# Side-chain substitutions in a nanobody against a ribbon-helix-helix protein

The starting design is a 116-residue nanobody (VHH) modelled against a largely helical surface of a putative DNA-binding ribbon-helix-helix protein from Alphaproteobacteria. All structures and binding effects described here are computed, not measured.

Target sequence: MIRKHSVSLHGHRTSFSLEDAFYDELKSLAERNGKTLAQQIRIIDDTRRPEVNLSSAIRLAVLANMKDRLSQQGVA

Starting design: QLQLVESGGGLVQAGGSMRLSCAASGTGYVAAMGWHRQAPGKQRELVAKIEAQEPDYDDSVKGRFTISRDNTKNTVYLQMNSLKVEDTAVYYCAAATISNFDLDYWGQGTQVTVSS

Backbone model:
């Protein structure tokens, strides 16, 4: 299920849409990094390429995180 | 899984300028990048880092060095102005992924030599 979410970035409301599974992984990523959800999203927004919208950037960050974790666990 | 390649080092006279570049490639999402340096006989020290859009500088380079990042090229730059002989060192690019904000990935280093 894709859901719309709101977050405050740099003092302004911004929205994004994510499937529940990606949103859950985004929350887990923020927790592991010791960051609030808003802080984690701000880093993604500030480091994304201009042509990649926020929702896509978050999915890509979640994907990259999952690949890193698989590599660290040595899963074949 | 990041690979970092520095370029731009070399020889420059004191008072001169030099720009270092570091391109990141691989499967990781780069969340933070920075530069460290190691002078002969000294420990490696942080020069500058950039997390998100927030640069942070060592006091010894403030006002002379500028760190910036180009997200379209996944590249970080260090513009070094008003160079001093004391800036002579091997400069290492470092990066952290979105999974871990420790700067755990390092380039091979590039030599910067400032002559008087």

Numbering runs sequentially along each chain, without an antibody scheme. In CDR1, binder Y29 hydrogen-bonds to target T47 and the I44 backbone and rests against A61. In CDR2, binder A52 lies against target I43 and D46, and binder Q53 also meets target D46. In CDR3, binder T97, I98 and S99 form hydrogen bonds across target N33, N65 and D68, while binder F101 covers target N33, K35 and I43. Framework residues Q1, R69, N71 and T72 complete the binder's footprint.

Each candidate derives from the incumbent, the best design so far, and its substitutions carry forward only if it outranks that design.

## 1. E51T+Q53K

In the presence of E51T+Q53K, predicted binding appears diminished. In the incumbent, binder E51 grazes target K35 and I43, and binder Q53 rests on target D46. Lysine could in principle pair with that aspartate, but the candidate has no reliable pose, so contacts cannot explain the loss.

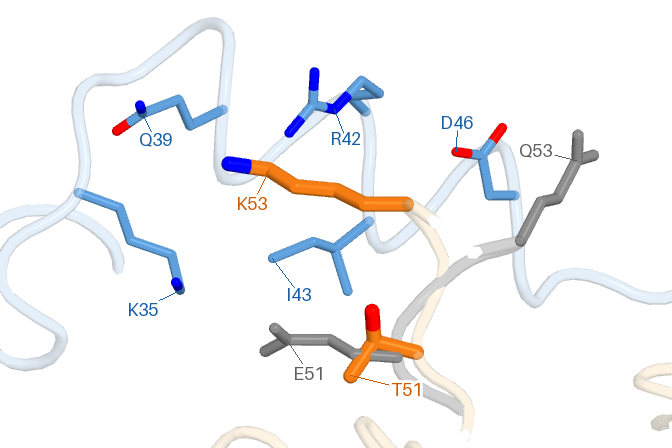
E51T+Q53K overlaid on the incumbent's pose near target K35, I43 and D46, with old side chains gray, new ones orange and target residues blue. Only one of the repeated predictions is pictured each time, with dashes for its possible hydrogen bonds; the text goes by what most predictions agree on, which may be fewer bonds.

## 2. I98L+F101I

The I98L+F101I candidate is predicted to bind less strongly than the incumbent. Binder I98 ordinarily lies against target N65 and makes a backbone hydrogen bond to target N33, which binder F101 also touches. Both substitutions preserve hydrophobicity, yet the pose becomes uncertain, suggesting that shape matters at one or both positions.

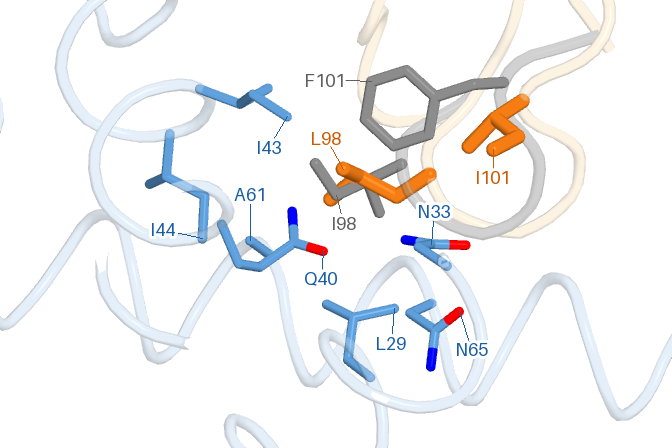
I98L+F101I near target N33, I43 and N65.

## 3. T27P+E51G

For T27P+E51G, the computed reading is a probable loss in affinity. Binder T27 has no persistent target contact, and binder E51 only brushes target K35 and I43. The candidate cannot be placed reliably. Proline restricts a backbone and glycine loosens it, so altered loop conformation is a possible cause.

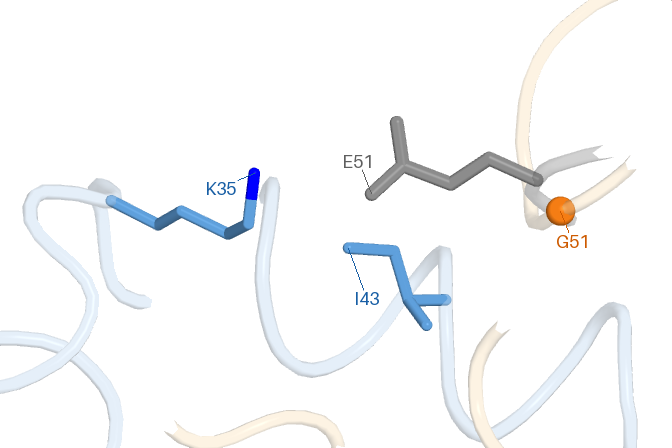
E51G overlaid on the incumbent's pose beside target K35 and I43.

## 4. G28N+V30S

Between the incumbent and G28N+V30S, the better predicted binder is the incumbent. Binder G28 lightly touches target A64 and D68, as binder V30 does target T47. These marginal contacts explain little, and the new pose is unresolved. Both positions flank binder Y29 and may help to orient it.

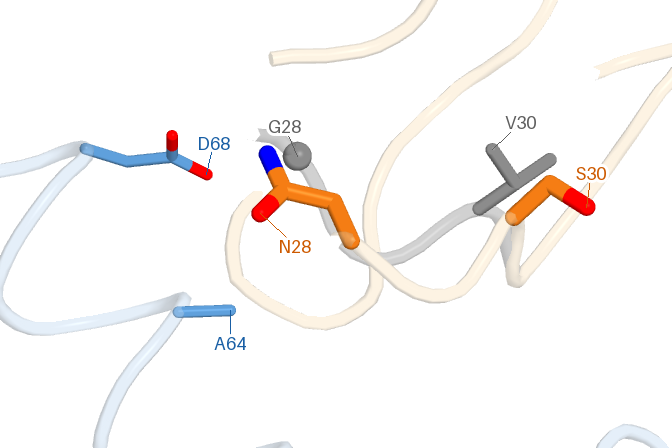
G28N+V30S with target A64 and D68.

## 5. Y29I+I98N

As for Y29I+I98N, the nanobody is expected to bind worse, and no dependable pose emerges. Isoleucine lacks the hydroxyl with which binder Y29 can bond to target I44 and T47. Asparagine makes the side chain beside target N65 polar. Either change could account for the loss.

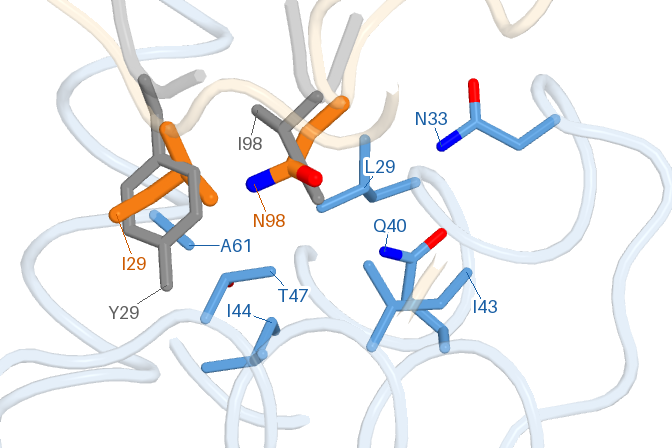
Y29I+I98N near target N33, I44, T47 and A61.

## 6. I98P

Owing to I98P, the modelled complex weakens. Binder I98 uses its backbone to hydrogen-bond to target N33, and proline both constrains the backbone and removes its amide hydrogen. A distorted CDR3 or poorer packing on target N65 is plausible, although the pose is too uncertain to distinguish them.

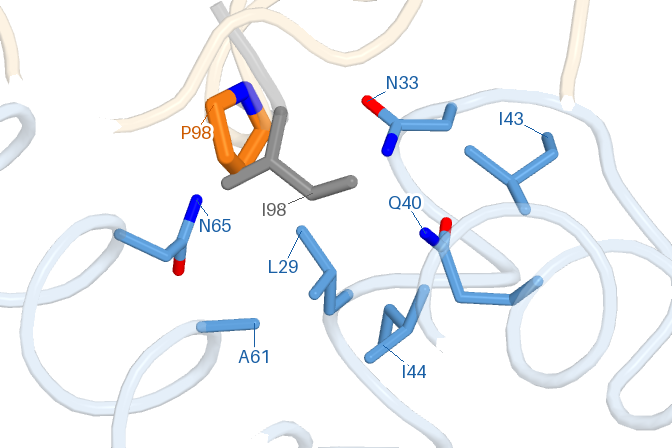
I98P among target L29, N33 and N65.

## 7. T97I+I98F

With T97I+I98F present, computed binding appears reduced. Binder T97 hydrogen-bonds to target D68, which an isoleucine side chain cannot do, and phenylalanine adds bulk where binder I98 meets target N65. Without a trustworthy pose, a lost bond and crowding both remain inferences.

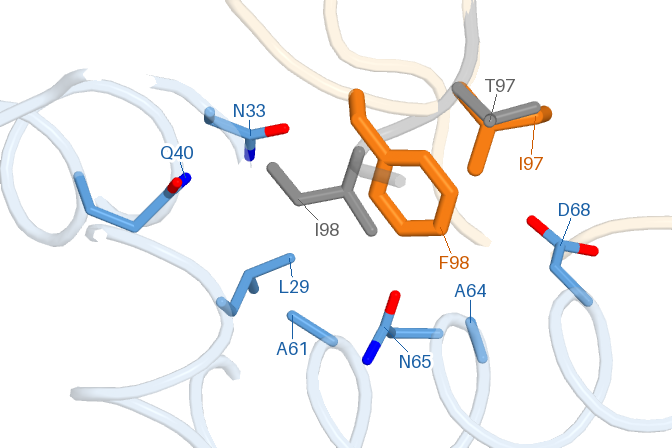
T97I+I98F overlaid on the incumbent's pose near target N33, N65 and D68.

## 8. Y29D+N100W

The Y29D+N100W candidate seems, by prediction, to bind less strongly than the incumbent, and its placement is unclear. Aspartate replaces the ring of binder Y29 with a short, charged group, probably a poor match for target I44 and A61. Binder N100 only skims target N33, and the effect of tryptophan there cannot be separated.

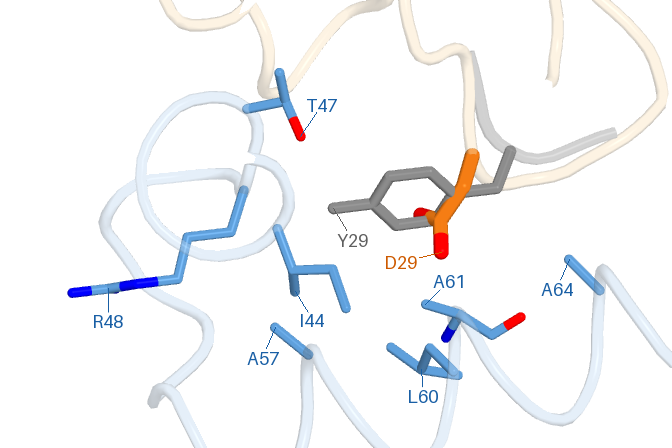
Y29D overlaid on the incumbent's pose near target I44, T47 and A61.

## 9. Q53H+I98H

The prediction for Q53H+I98H is a likely drop in affinity. The original binder residues rest on target D46 and N65, respectively, whereas the histidines cannot be located with confidence. A polar ring may be a poor replacement for binder I98, but this pair does not isolate that effect.

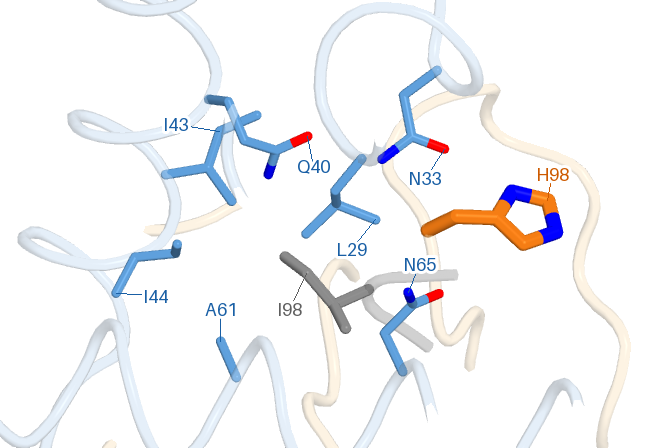
I98H overlaid on the incumbent's pose near target L29, N33 and N65.

## 10. A31F+S99L

Of the incumbent and A31F+S99L, the model favors the incumbent. Binder S99 hydrogen-bonds to target N65 and D68, and leucine removes its hydroxyl. Binder A31 sits just within reach of target I43 and T47, where phenylalanine may not fit. No reliable pose is available to test either explanation.

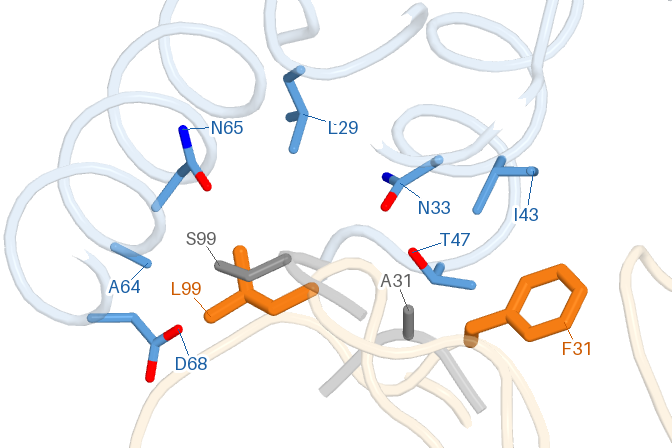
A31F+S99L with target I43, T47, N65 and D68.

## 11. Y29L

With Y29L, the nanobody ends up a worse predicted binder, without a well-defined pose. Leucine remains hydrophobic but has neither the flat ring of tyrosine nor its means of bonding to target I44 and T47. This single substitution suggests that hydrophobicity alone is insufficient at binder position 29.

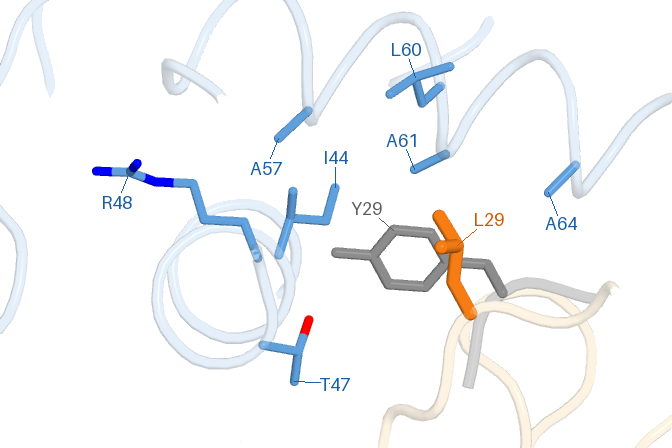
Y29L among target I44, T47, L60 and A61.

## 12. V30A+I98M

As a result of V30A+I98M, the complex is predicted to weaken. Alanine trims a binder residue that only grazes target T47, while methionine replaces the branched side chain against target N65 with a flexible one. The pose is uncertain, but the result is consistent with a preference for isoleucine's shape at binder position 98.

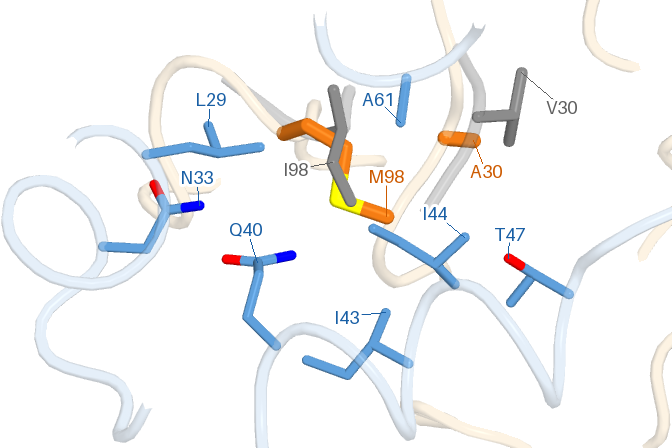
V30A+I98M near target N33, I44 and T47.

## 13. V30T+T97N

In the presence of V30T+T97N, modelled binding appears diminished, with no settled pose. Threonine retains valine's shape near target T47 but adds polarity. Asparagine can form hydrogen bonds, though its geometry may not reproduce the one between binder T97 and target D68.

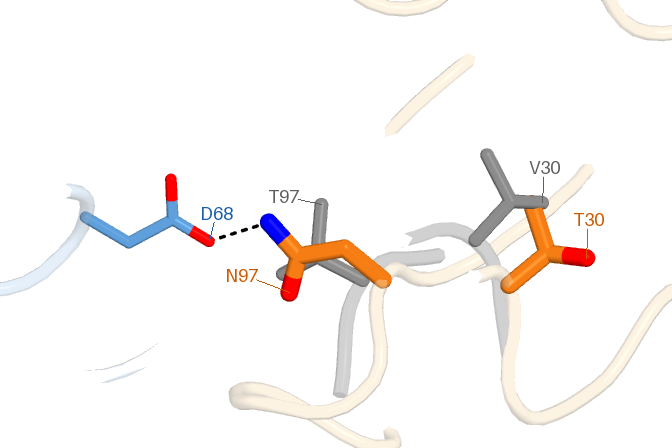
V30T+T97N with target D68.

## 14. Y29V+V30Y

The Y29V+V30Y candidate is expected to bind less tightly than the incumbent and cannot be positioned reliably. Valine cannot supply the side-chain hydrogen bonds of binder Y29 to target I44 and T47. A tyrosine one position along apparently fails to compensate, perhaps because it points elsewhere.

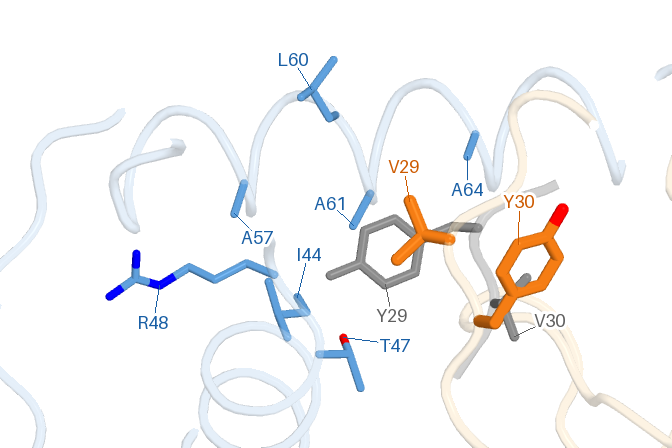
Y29V+V30Y near target I44, T47 and A61.

## 15. F101L

For F101L, the computed reading is a large gain in affinity. Leucine keeps the contacts with target N33 and K35 and gives up the one with I43. Elsewhere, binder Y29 now packs against target T47. The smaller side chain may let the nanobody seat more closely, which would outweigh the lost contact. This candidate becomes the incumbent.

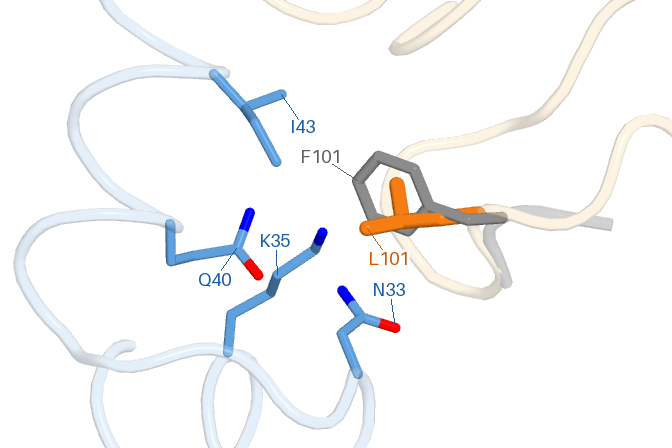
F101L beside target N33, K35, Q40 and I43.

## 16. Y29W+Q53R

Between the incumbent and Y29W+Q53R, the better predicted binder is the candidate. Binder W29 loses tyrosine's hydrogen bond to the target I44 backbone but retains one to T47. Its larger ring system extends packing from target T47 and A61 to I44, R48, A57 and L60, a largely nonpolar patch.

Binder R53 maintains the contact with target D46 and adds a salt bridge to it. Broader packing and charge pairing could each contribute, and neither is isolated. Both substitutions carry forward.

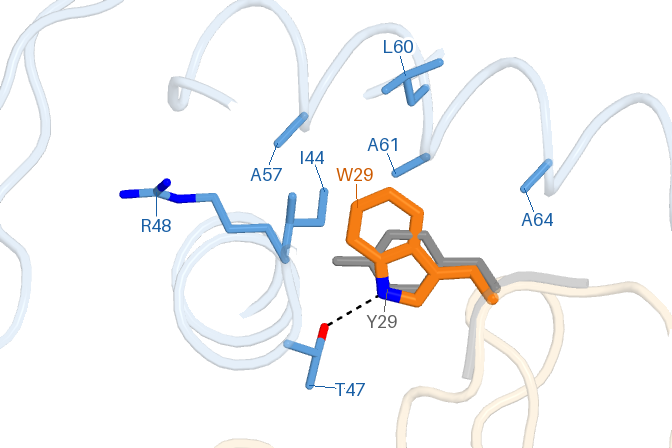
Y29W among target I44, T47, R48, A57, L60 and A61.

## 17. L101W+Y105R

As for L101W+Y105R, predicted binding is far worse. Binder W101 touches target I43 as well as N33 and K35, as phenylalanine does in the start. Binder I98 gains contacts with target L29 and I44, but binder T97 loses its hydrogen bond to target D68.

Bulk at binder position 101 may displace CDR3, consistent with the advantage of leucine over phenylalanine. Binder position 105 has no lasting target contact in either form, although an indirect effect remains possible. The incumbent stands.

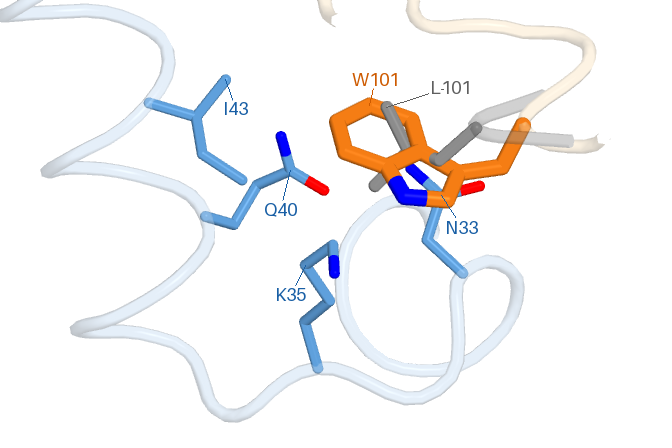
L101W beside target N33, K35, Q40 and I43.

## 18. E51L+A52G

Owing to E51L+A52G, the modelled complex strengthens. In this incumbent, binder E51 forms a salt bridge with target K35 and lies against I43. Leucine forfeits the bridge but offers target I43 a nonpolar partner. Binder A52 packs against target I43 and D46, whereas glycine only brushes D46 and T47.

Binder R53 also gains a backbone hydrogen bond to target D46, possibly because glycine lets CDR2 adjust. The two contributions cannot be separated, and both substitutions are retained.

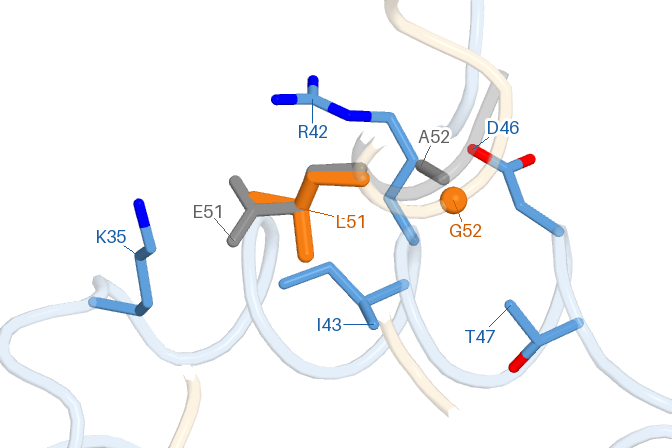
E51L+A52G near target K35, I43, D46 and T47.

## Final design and target preferences

The best design overall is Y29W+E51L+A52G+Q53R+F101L. It is predicted to bind far better than the start, with a confidently modelled interface in which binder R53 also hydrogen-bonds to target H10.

Final sequence: QLQLVESGGGLVQAGGSMRLSCAASGTGWVAAMGWHRQAPGKQRELVAKILGREPDYDDSVKGRFTISRDNTKNTVYLQMNSLKVEDTAVYYCAAATISNLDLDYWGQGTQVTVSS

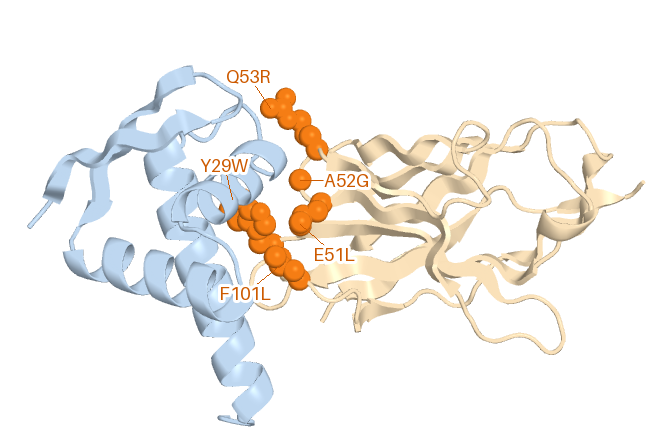
The whole final complex, with the target pale blue, the binder pale orange and side chains that differ from the start as orange spheres.

In CDR1, the predictions favor a large aromatic residue capable of hydrogen bonding at binder position 29. Tryptophan covers the patch around target I44, A57, L60 and A61 while bonding to T47. Leucine fares worse than tyrosine, as do pairs containing isoleucine, valine or aspartate there.

In CDR2, they favor binder L51, G52 and R53 together, which provide a nonpolar contact for target I43, a flexible backbone and a positive charge for target D46. The support comes from paired substitutions, and pairs with threonine or glycine at binder position 51, or lysine or histidine at 53, rank lower.

In CDR3, they favor keeping the small hydroxyl residues T97 and S99 facing target D68, with binder I98 between them against target N33 and N65. Every candidate replacing one of these binder residues ranks lower, although only I98P is tested alone. At binder position 101, medium-sized leucine is preferred against target N33 and K35. The predictions argue against proline at binder position 98 and bulky aromatics at 101, even though the latter touch more of the target.